Mutating an antibody Fv against the sulfurtransferase TusA

The binder covers a mostly helical face of TusA, where a cysteine-bearing loop leads into a hydrophobic patch, with lysines on one side and aspartates on the other. All structures and binding effects here are computed, and none has been measured in a laboratory.

Target: MSVTPNQTLDARNMSCPMPVLKTKKAMKGMEIGHVLEIIATDPGSMKDMASFCRTTGQELISSEEKSDKTYRFLIKKNK

Starting design: VH: QVQLQESGPGLVKPSETLSLTCTVSGGSISSLNKSWIRQPPGKGLEWIGYIFGGGGTQYNPSLRSRVTISVDTSKNQFSLKLSSVTAADTAVYYCARSFRGEDGLGGGFAIWGQGTMVTVSS VL: DIQMTQSPSSLSASVGDRVTITCQASQDDDGVLNWYQQKPGKAPKLLIYDASNLHTGVPSRFSGSGSGTDFTFTISSLQPEDIATYYCQQISVELVTFGLGTKVDIK

Predicted complex (target, then binder):
Amino acid sequence: MSVTPNQTLDARNMSCPMPVLKTKKAMKGMEIGHVLEIIATDPGSMKDMASFCRTTGQELISSEEKSDKTYRFLIKKNK
Amino acid sequence: QVQLQESGPGLVKPSETLSLTCTVSGGSISSLNKSWIRQPPGKGLEWIGYIFGGGGTQYNPSLRSRVTISVDTSKNQFSLKLSSVTAADTAVYYCARSFRGEDGLGGGFAIWGQGTMVTVSS
Amino acid sequence: DIQMTQSPSSLSASVGDRVTITCQASQDDDGVLNWYQQKPGKAPKLLIYDASNLHTGVPSRFSGSGSGTDFTFTISSLQPEDIATYYCQQISVELVTFGLGTKVDIK
């Protein structure tokens, strides 16, 4: 099952809190139901994105560490 | 326990480059943001910039043209260079490191060096 | 550019008093708002992160609240060791900005 993102955010080469802050800002401009893809390099982003989604009520569709040590997230805007 | 220590010259001549090093001990130089902040005597705090774990940087727009922040992982150090200094750059300079908060949005500067006074004078 | 207006610039209060400090951002940049304590001759110490979360080891008499552009920092019962200057700080995707500080003294 693939999910096609409505928007992609490049959050590589930055660390906490920037990937989550950029995600928060990008999602503010998105429609409810749309999916944001985020590409990050901070290994702590997996925990950070899960926490962000839990506290804001957004849906973390997927969270994946890639072989090249990048991290890919798909987040659906629910609120 | 992680500790940060600033080092470098306390006196810099106008038009020259201010160069400081922050040495991290009690832990590795981490993926968390490593920052430089300054405080002129009797005044408030001014953020200079930070360097991310991946090597990216972000600088205060008012200083961006004169600032370089870099990291040397092998020495567990990060550094500040501020070019073309004037008397207005006289301040206590702090290095700091952020932390990772439970809400995914931490980033406050939780660990600070003791600060080093840099005077710009002929 | 985001400006942080911190009020008051100074205050004096008695031990046990409730102290309130405010911080207002010139615009809502969806950032995080932190609070620091700085004692004379020392580096700042992080007290509150992301408006209301108490940093590890910080006494519970310190608290924060607010969202958007308006933030409040409270000391519920002022203690002699709380003599310091307090700074708010906003971290956004663009920059980090400190307020000008509030000096807190004991009467």

Binder residues are labelled heavy or light and numbered sequentially along each chain; unlabelled residues belong to the target. Each variant is built on, and compared with, the working design, the best one so far.

1. Heavy F52Y alters a ring lying against Asn13, Met14, Ser15 and Met18. Light D30G removes a salt bridge to Lys28, and light V32I enlarges a residue grazing Leu21. The predicted interaction keeps about the strength of the working design, which stays. The tyrosine retains only Asn13 and Met14, while the isoleucine meets Pro17 and Leu21, so gains may offset losses.

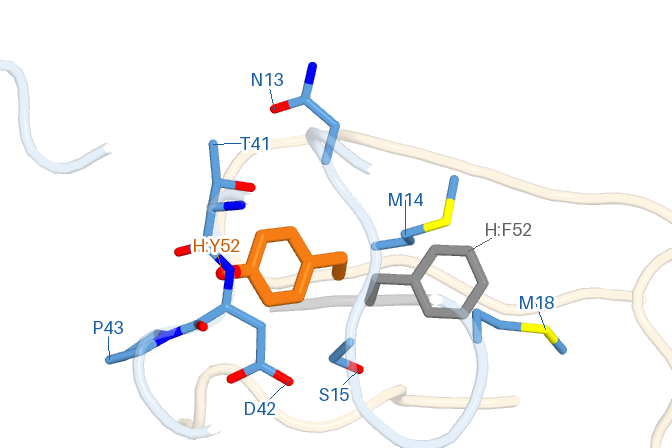
Heavy F52Y near Asn13, Met14, Ser15 and Met18, with the old side chain gray, the new one orange and target residues blue. The close-ups each come from a single predicted structure, whose polar contacts are dashed; only those that persist from model to model count as bonds in the text.

2. Heavy F52Y and light D30G recur, alongside heavy F99G, which grazes Cys16, and heavy G104S, near Val20, Asp48 and Ser51. They leave a weaker predicted binder. The tyrosine touches Met14 and Met18, but light Gly30 cannot pair with Lys28 and heavy Leu105 leaves Leu21, perhaps with too little to compensate.

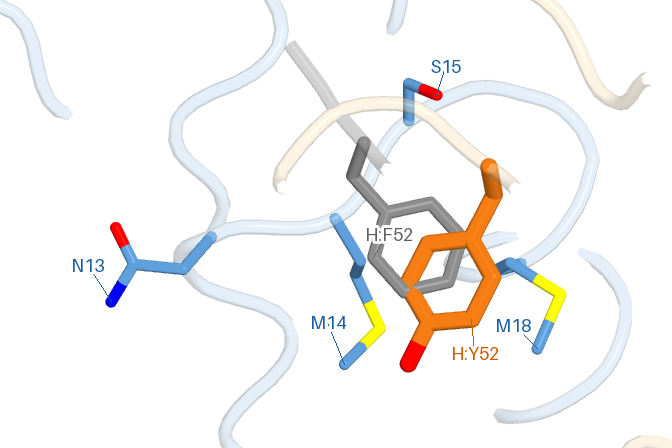
Heavy F52Y beside Asn13, Met14, Ser15 and Met18.

3. Heavy L105Y replaces a leucine on Val20 and Leu21. Heavy S98G and light V32I change residues that brush Cys16 and Leu21, respectively. The computed call: better, and all three are kept. Heavy Tyr105 reaches Val20 and the target's Phe52, while light Ile32 covers Pro17 and Leu21. The larger side chains plausibly fill the hydrophobic patch more fully.

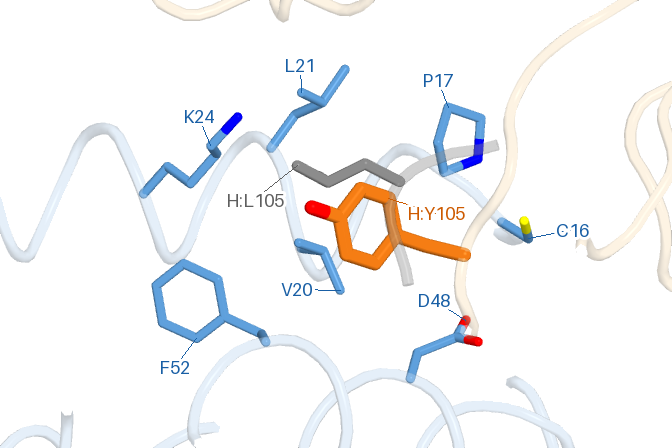
Heavy L105Y among target residues including Val20, Leu21 and Phe52.

4. Heavy S31N changes a residue whose backbone hydrogen-bonds to Ser15. It comes with heavy F99L, at the edge of Cys16, and heavy G53A and G108A, neither in steady contact. The set improves predicted binding and is carried forward. The pose shifts, the Ser15 bond passes to heavy Ala53, and the backbone of heavy Gly101 bonds to Asp48. Better seating may explain the gain, but no single mutation can be credited.

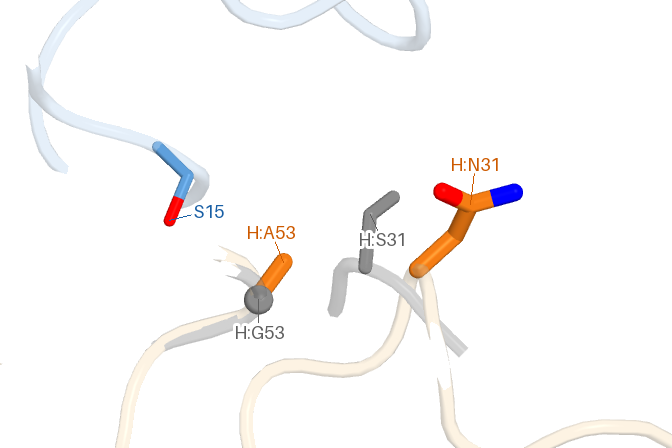
Heavy S31N and G53A near Ser15, with the old binder laid onto the new pose.

5. Heavy F52H replaces the ring on Met18, heavy Y105I replaces the one on Val20, Thr55 and target Phe52, and heavy G98S restores a non-contacting serine. The computed result is much weaker binding. In a shifted pose, the histidine lies against Asn13, Met14 and Ser15, and the isoleucine finds no steady partner. Losing both hydrophobic contacts is a likely cause.

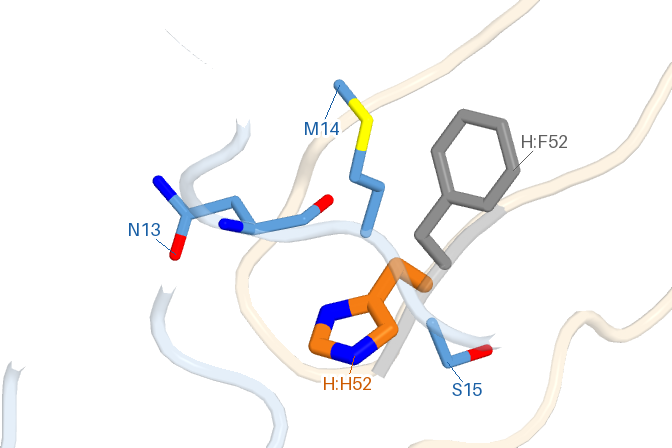
Heavy F52H near Asn13, Met14 and Ser15, with the old binder laid onto the new pose.

6. Heavy R100N removes an arginine that lies against Cys16 and Gly44 and forms salt bridges with Asp42 and Asp48. Heavy G101L, heavy Y50L and light D28E change residues engaging Asp48, Pro17 and Lys28, respectively. Predicted association is strongly disfavored relative to the working design. The complex is too uncertain to assign contacts, though a short, neutral asparagine could not reproduce those salt bridges.

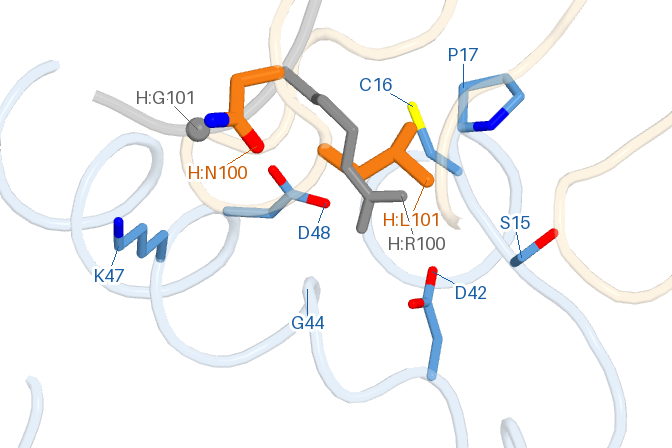
Heavy R100N and G101L near Cys16, Asp42 and Asp48, with the variant laid onto the earlier pose.

7. Heavy Y105G strips the ring from Val20, Thr55 and target Phe52. Heavy A53G alters the Ser15 bonding partner, heavy L99G a slight Cys16 contact, and heavy G106N a glycine near Pro17 and Val20. The modelled interaction loses a great deal of strength. The binder moves, and none of the new glycines holds the target. The missing ring probably matters, and added flexibility may too.

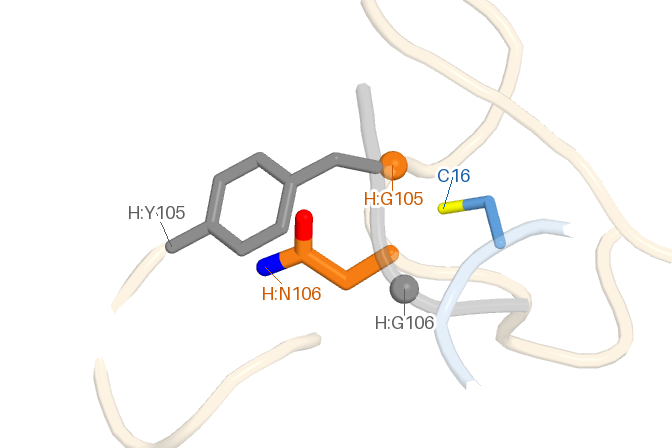
Heavy Y105G and G106N with Cys16, the old binder laid onto the new pose.

8. Heavy F52Y alters the Met18 contact, heavy G101E the residue bonded to Asp48, and light S92D a serine skimming Met18 and Leu21. These leave a far weaker predicted binder. The tyrosine touches Ser15 instead, the glutamate has no steady contact, and the aspartate stays marginal. Negative charge may be unwelcome beside both Asp48 and the hydrophobic patch.

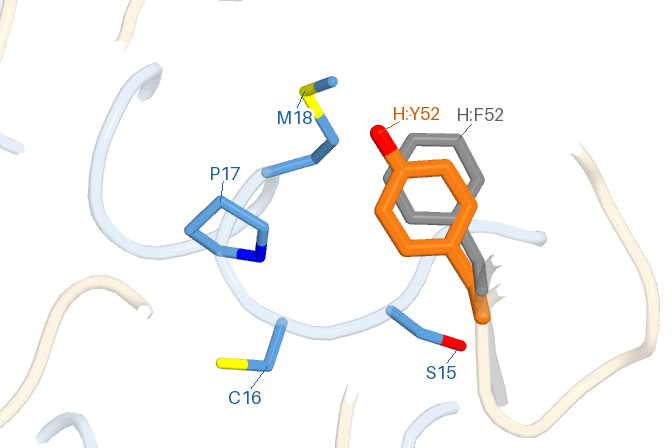
Heavy F52Y beside Ser15, Cys16, Pro17 and Met18.

9. Heavy Y50D, F52H and A53P change the residues on Pro17, Met18 and Ser15, respectively, and light I91F changes one on Leu21. The computed call: much worse. The aspartate and proline are disengaged, the histidine meets Ser15, and the phenylalanine meets Pro17. Polar replacements probably cover this nonpolar stretch poorly, and proline has no backbone NH to donate.

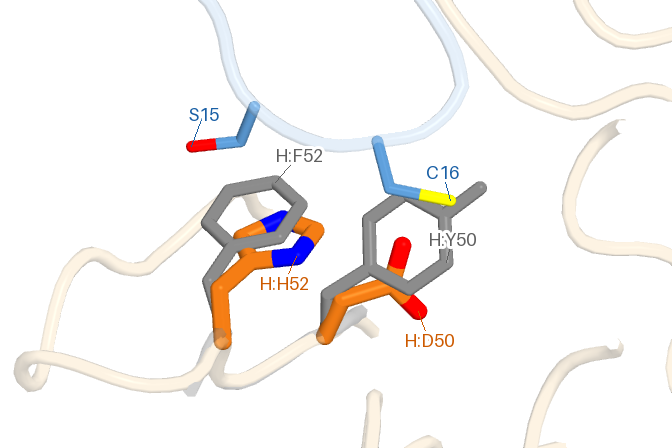
Heavy F52H and Y50D near Ser15 and Cys16, with the old binder laid onto the new pose.

10. Light D29I and A51T change residues with no steady target contact. The pair has essentially no effect on predicted binding and is not kept. The isoleucine's backbone bonds to Lys28 and heavy Glu102 pairs with Arg54, but light Asp30 loses its Lys28 salt bridge, suggesting an even trade.

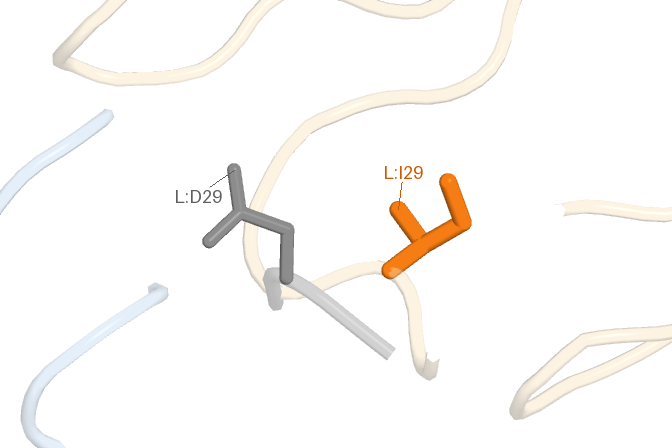
Light D29I, with the old binder laid onto the new pose and no target residue close enough to draw.

11. Heavy R100K alters the partner of Asp42 and Asp48, heavy Y105K the ring on Val20, heavy E102Y a residue grazing Lys47 and Arg54, and light G31W a backbone partner of Lys24. Computed binding is much weaker. The pose shifts and the new tyrosine engages Lys47 and Asp48, but both lysines and the tryptophan lack steady contacts. Positive charge alone may not replace arginine's broad guanidinium group.

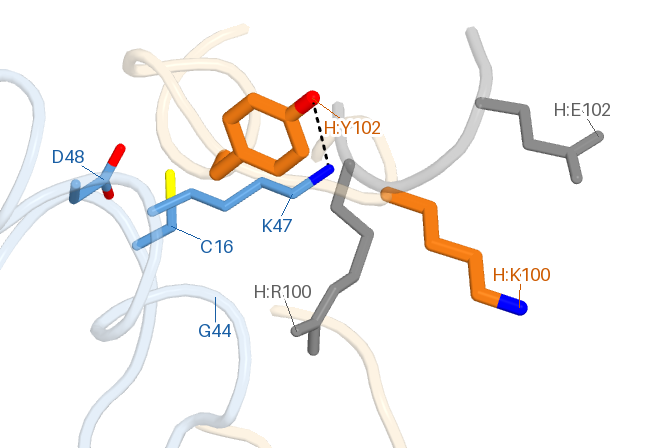
Heavy R100K and E102Y near Cys16, Gly44, Lys47 and Asp48, with the old binder laid onto the new pose.

12. Light G31A changes the glycine bonded to Lys24, and light I91R the isoleucine on Leu21. Modelled association is disfavored relative to the working design. The alanine loses the hydrogen bond, while the arginine still lies against Leu21. Either the lost bond or a charge beside a hydrophobic residue could be responsible.

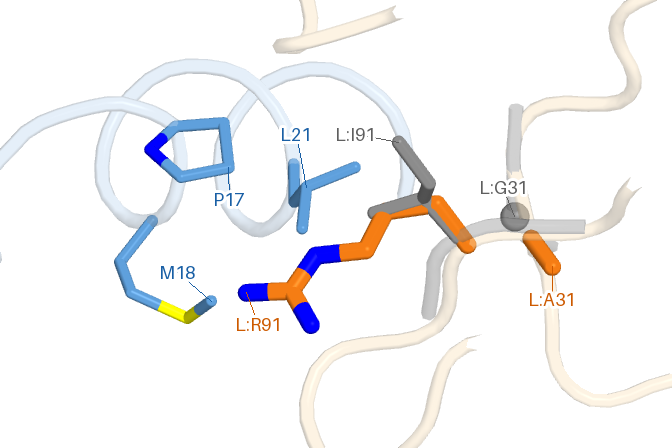
Light I91R and G31A with Pro17, Met18 and Leu21.

13. Heavy R100K and Y105N again alter the contacts with the aspartates and the hydrophobic patch. Heavy N33V changes a Cys16 contact, and heavy G54A a glycine near Ser15. The predicted interaction loses much of its strength. In a shifted pose, the valine meets Ser15 and the alanine Asn13, which apparently cannot make up for heavy Lys100 and Asn105 both losing hold.

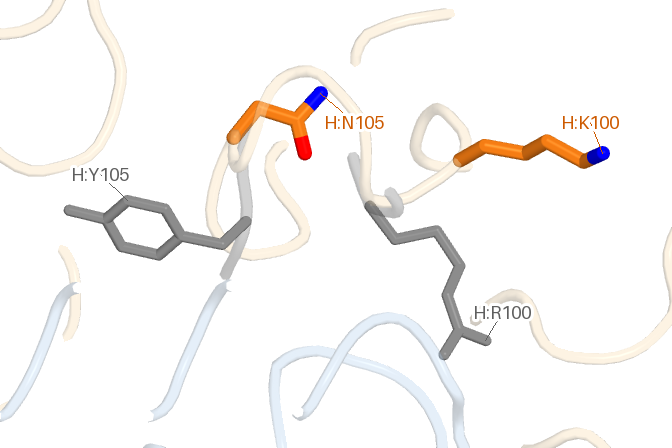
Heavy R100K and Y105N, with the old binder laid onto the new pose and no target residue close enough to draw.

14. Light V93W enlarges a valine on Met18 and Leu21. Heavy A53H and G101D alter backbone partners of Ser15 and Asp48, and heavy G106I a glycine skimming Pro17 and Val20. They leave a much weaker predicted binder. The tryptophan meets Lys22, the aspartate's backbone bonds to Lys47, and the histidine and isoleucine make only glancing contact. Added bulk may force the accompanying change of pose.

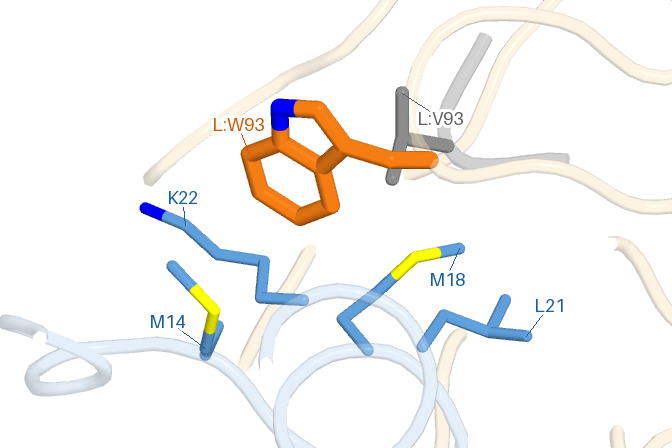
Light V93W near Met14, Met18, Leu21 and Lys22.

15. Light D50Q removes a salt bridge to Lys24, light I32V trims a Leu21 contact, and light Y49V replaces a framework ring brushing Thr55. The computed call: far worse. Light Val32 still touches Leu21 and adds Lys24, light Val49 is out of contact, and the glutamine merely grazes Thr55. The lost charge pair is a plausible contributor.

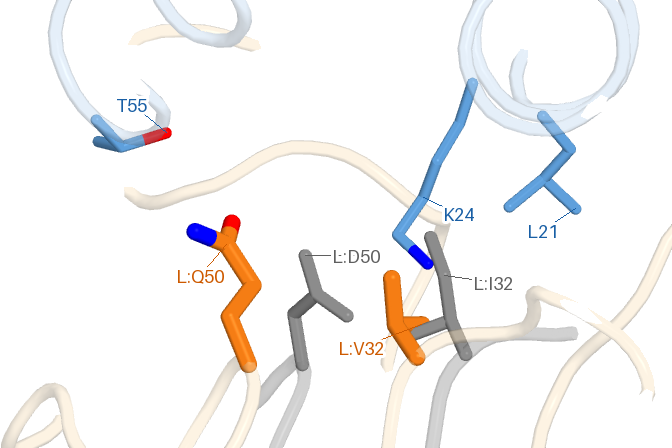
Light I32V and D50Q near Leu21, Lys24 and Thr55.

16. Heavy R100H changes the partner of Asp42 and Asp48, and heavy G104N a glycine near Asp48 and Ser51. Light S92R and V93Q replace residues that respectively skim and rest on Met18 and Leu21. The set sharply weakens predicted binding. Histidine occupies the arginine's site and hydrogen-bonds to Asp48 but forms no salt bridge, and the other new residues have no steady contact. Both charge pairing and hydrophobic cover probably suffer.

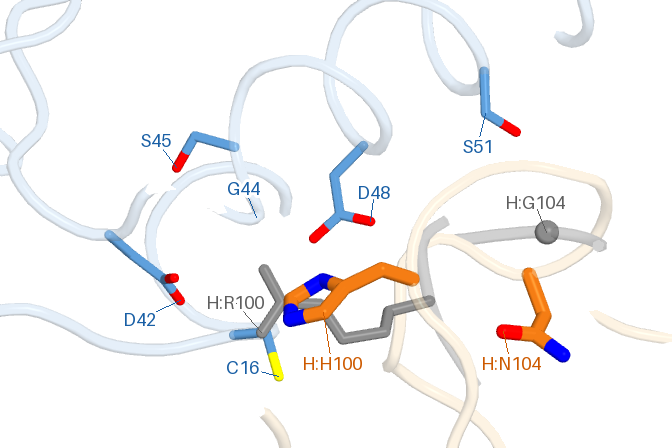
Heavy R100H and G104N near Cys16, Asp42, Asp48 and Ser51.

17. Heavy L32Y and light L95T change leucines with no steady target contact. Computed binding is tighter, and both are kept. Neither new residue engages the target, and heavy Asn33 and light Ile91 lose their contacts with Cys16 and Leu21. The contacts do not explain this gain.

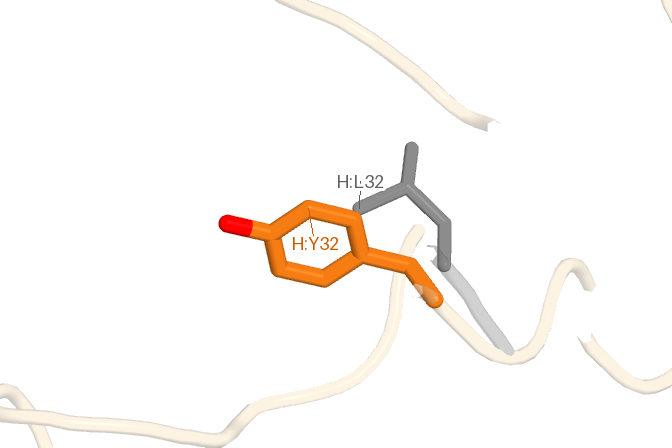
Heavy L32Y, with no target residue close enough to draw.

18. Heavy E102S removes what is now a salt bridge to Lys47, and light Y49K replaces the ring brushing Thr55. Predicted association is disfavored relative to the working design. The serine only skims Gly44 and Lys47, the lysine has no steady partner, and a pose shift takes heavy Phe52 off Pro17 and Met18. A less negative binder may suit this lysine-rich face less well.

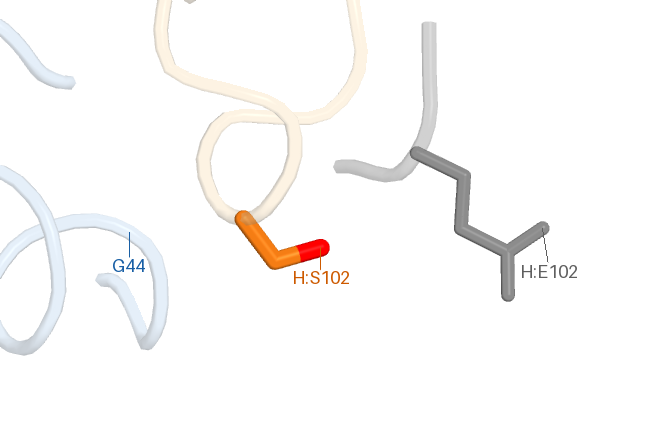
Heavy E102S near Gly44, with the old binder laid onto the new pose.

The best design is variant 17, which combines heavy S31N, L32Y, G53A, S98G, F99L, L105Y and G108A with light V32I and L95T. It is predicted to bind far better than the start, with a confidently modelled interface.

Final design: VH: QVQLQESGPGLVKPSETLSLTCTVSGGSISNYNKSWIRQPPGKGLEWIGYIFAGGGTQYNPSLRSRVTISVDTSKNQFSLKLSSVTAADTAVYYCARGLRGEDGYGGAFAIWGQGTMVTVSS VL: DIQMTQSPSSLSASVGDRVTITCQASQDDDGILNWYQQKPGKAPKLLIYDASNLHTGVPSRFSGSGSGTDFTFTISSLQPEDIATYYCQQISVETVTFGLGTKVDIK

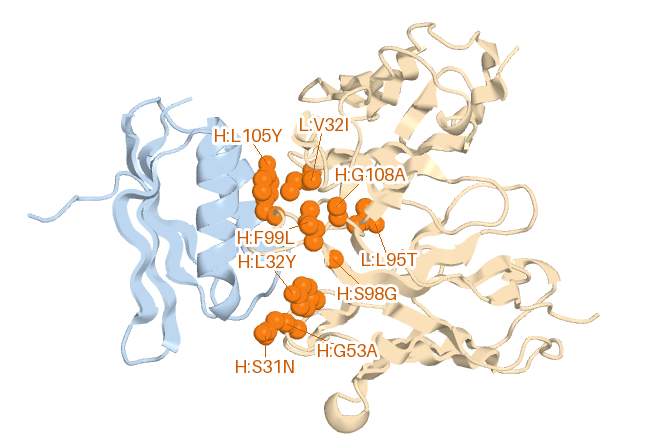
The final complex, with the target pale blue, the binder pale orange and side chains that differ from the start as orange spheres.

The predictions favor a hydrophobic center flanked by matched charges, although mutations always come in groups and individual roles are inferred. The center is best served by heavy Tyr105 on Val20, Thr55 and target Phe52, heavy Phe52 on Pro17 and Met18, and the aliphatic light Ile32 and Val93 around Leu21. On the acidic side, the predictions favor arginine at heavy 100 for Asp42 and Asp48, followed by a glycine whose backbone bonds to Asp48. For the lysines they favor carboxylates: light Asp28 and Asp30 at Lys28, light Asp50 at Lys24 and heavy Glu102 at Lys47. Light Gly31 adds a backbone bond to Lys24.

The changes to avoid are replacing heavy Arg100 or Tyr105, even with lysine or isoleucine respectively, adding side chains at heavy 101 or light 31, and bringing charged groups onto the hydrophobic patch. Every variant that does so is predicted to bind more weakly.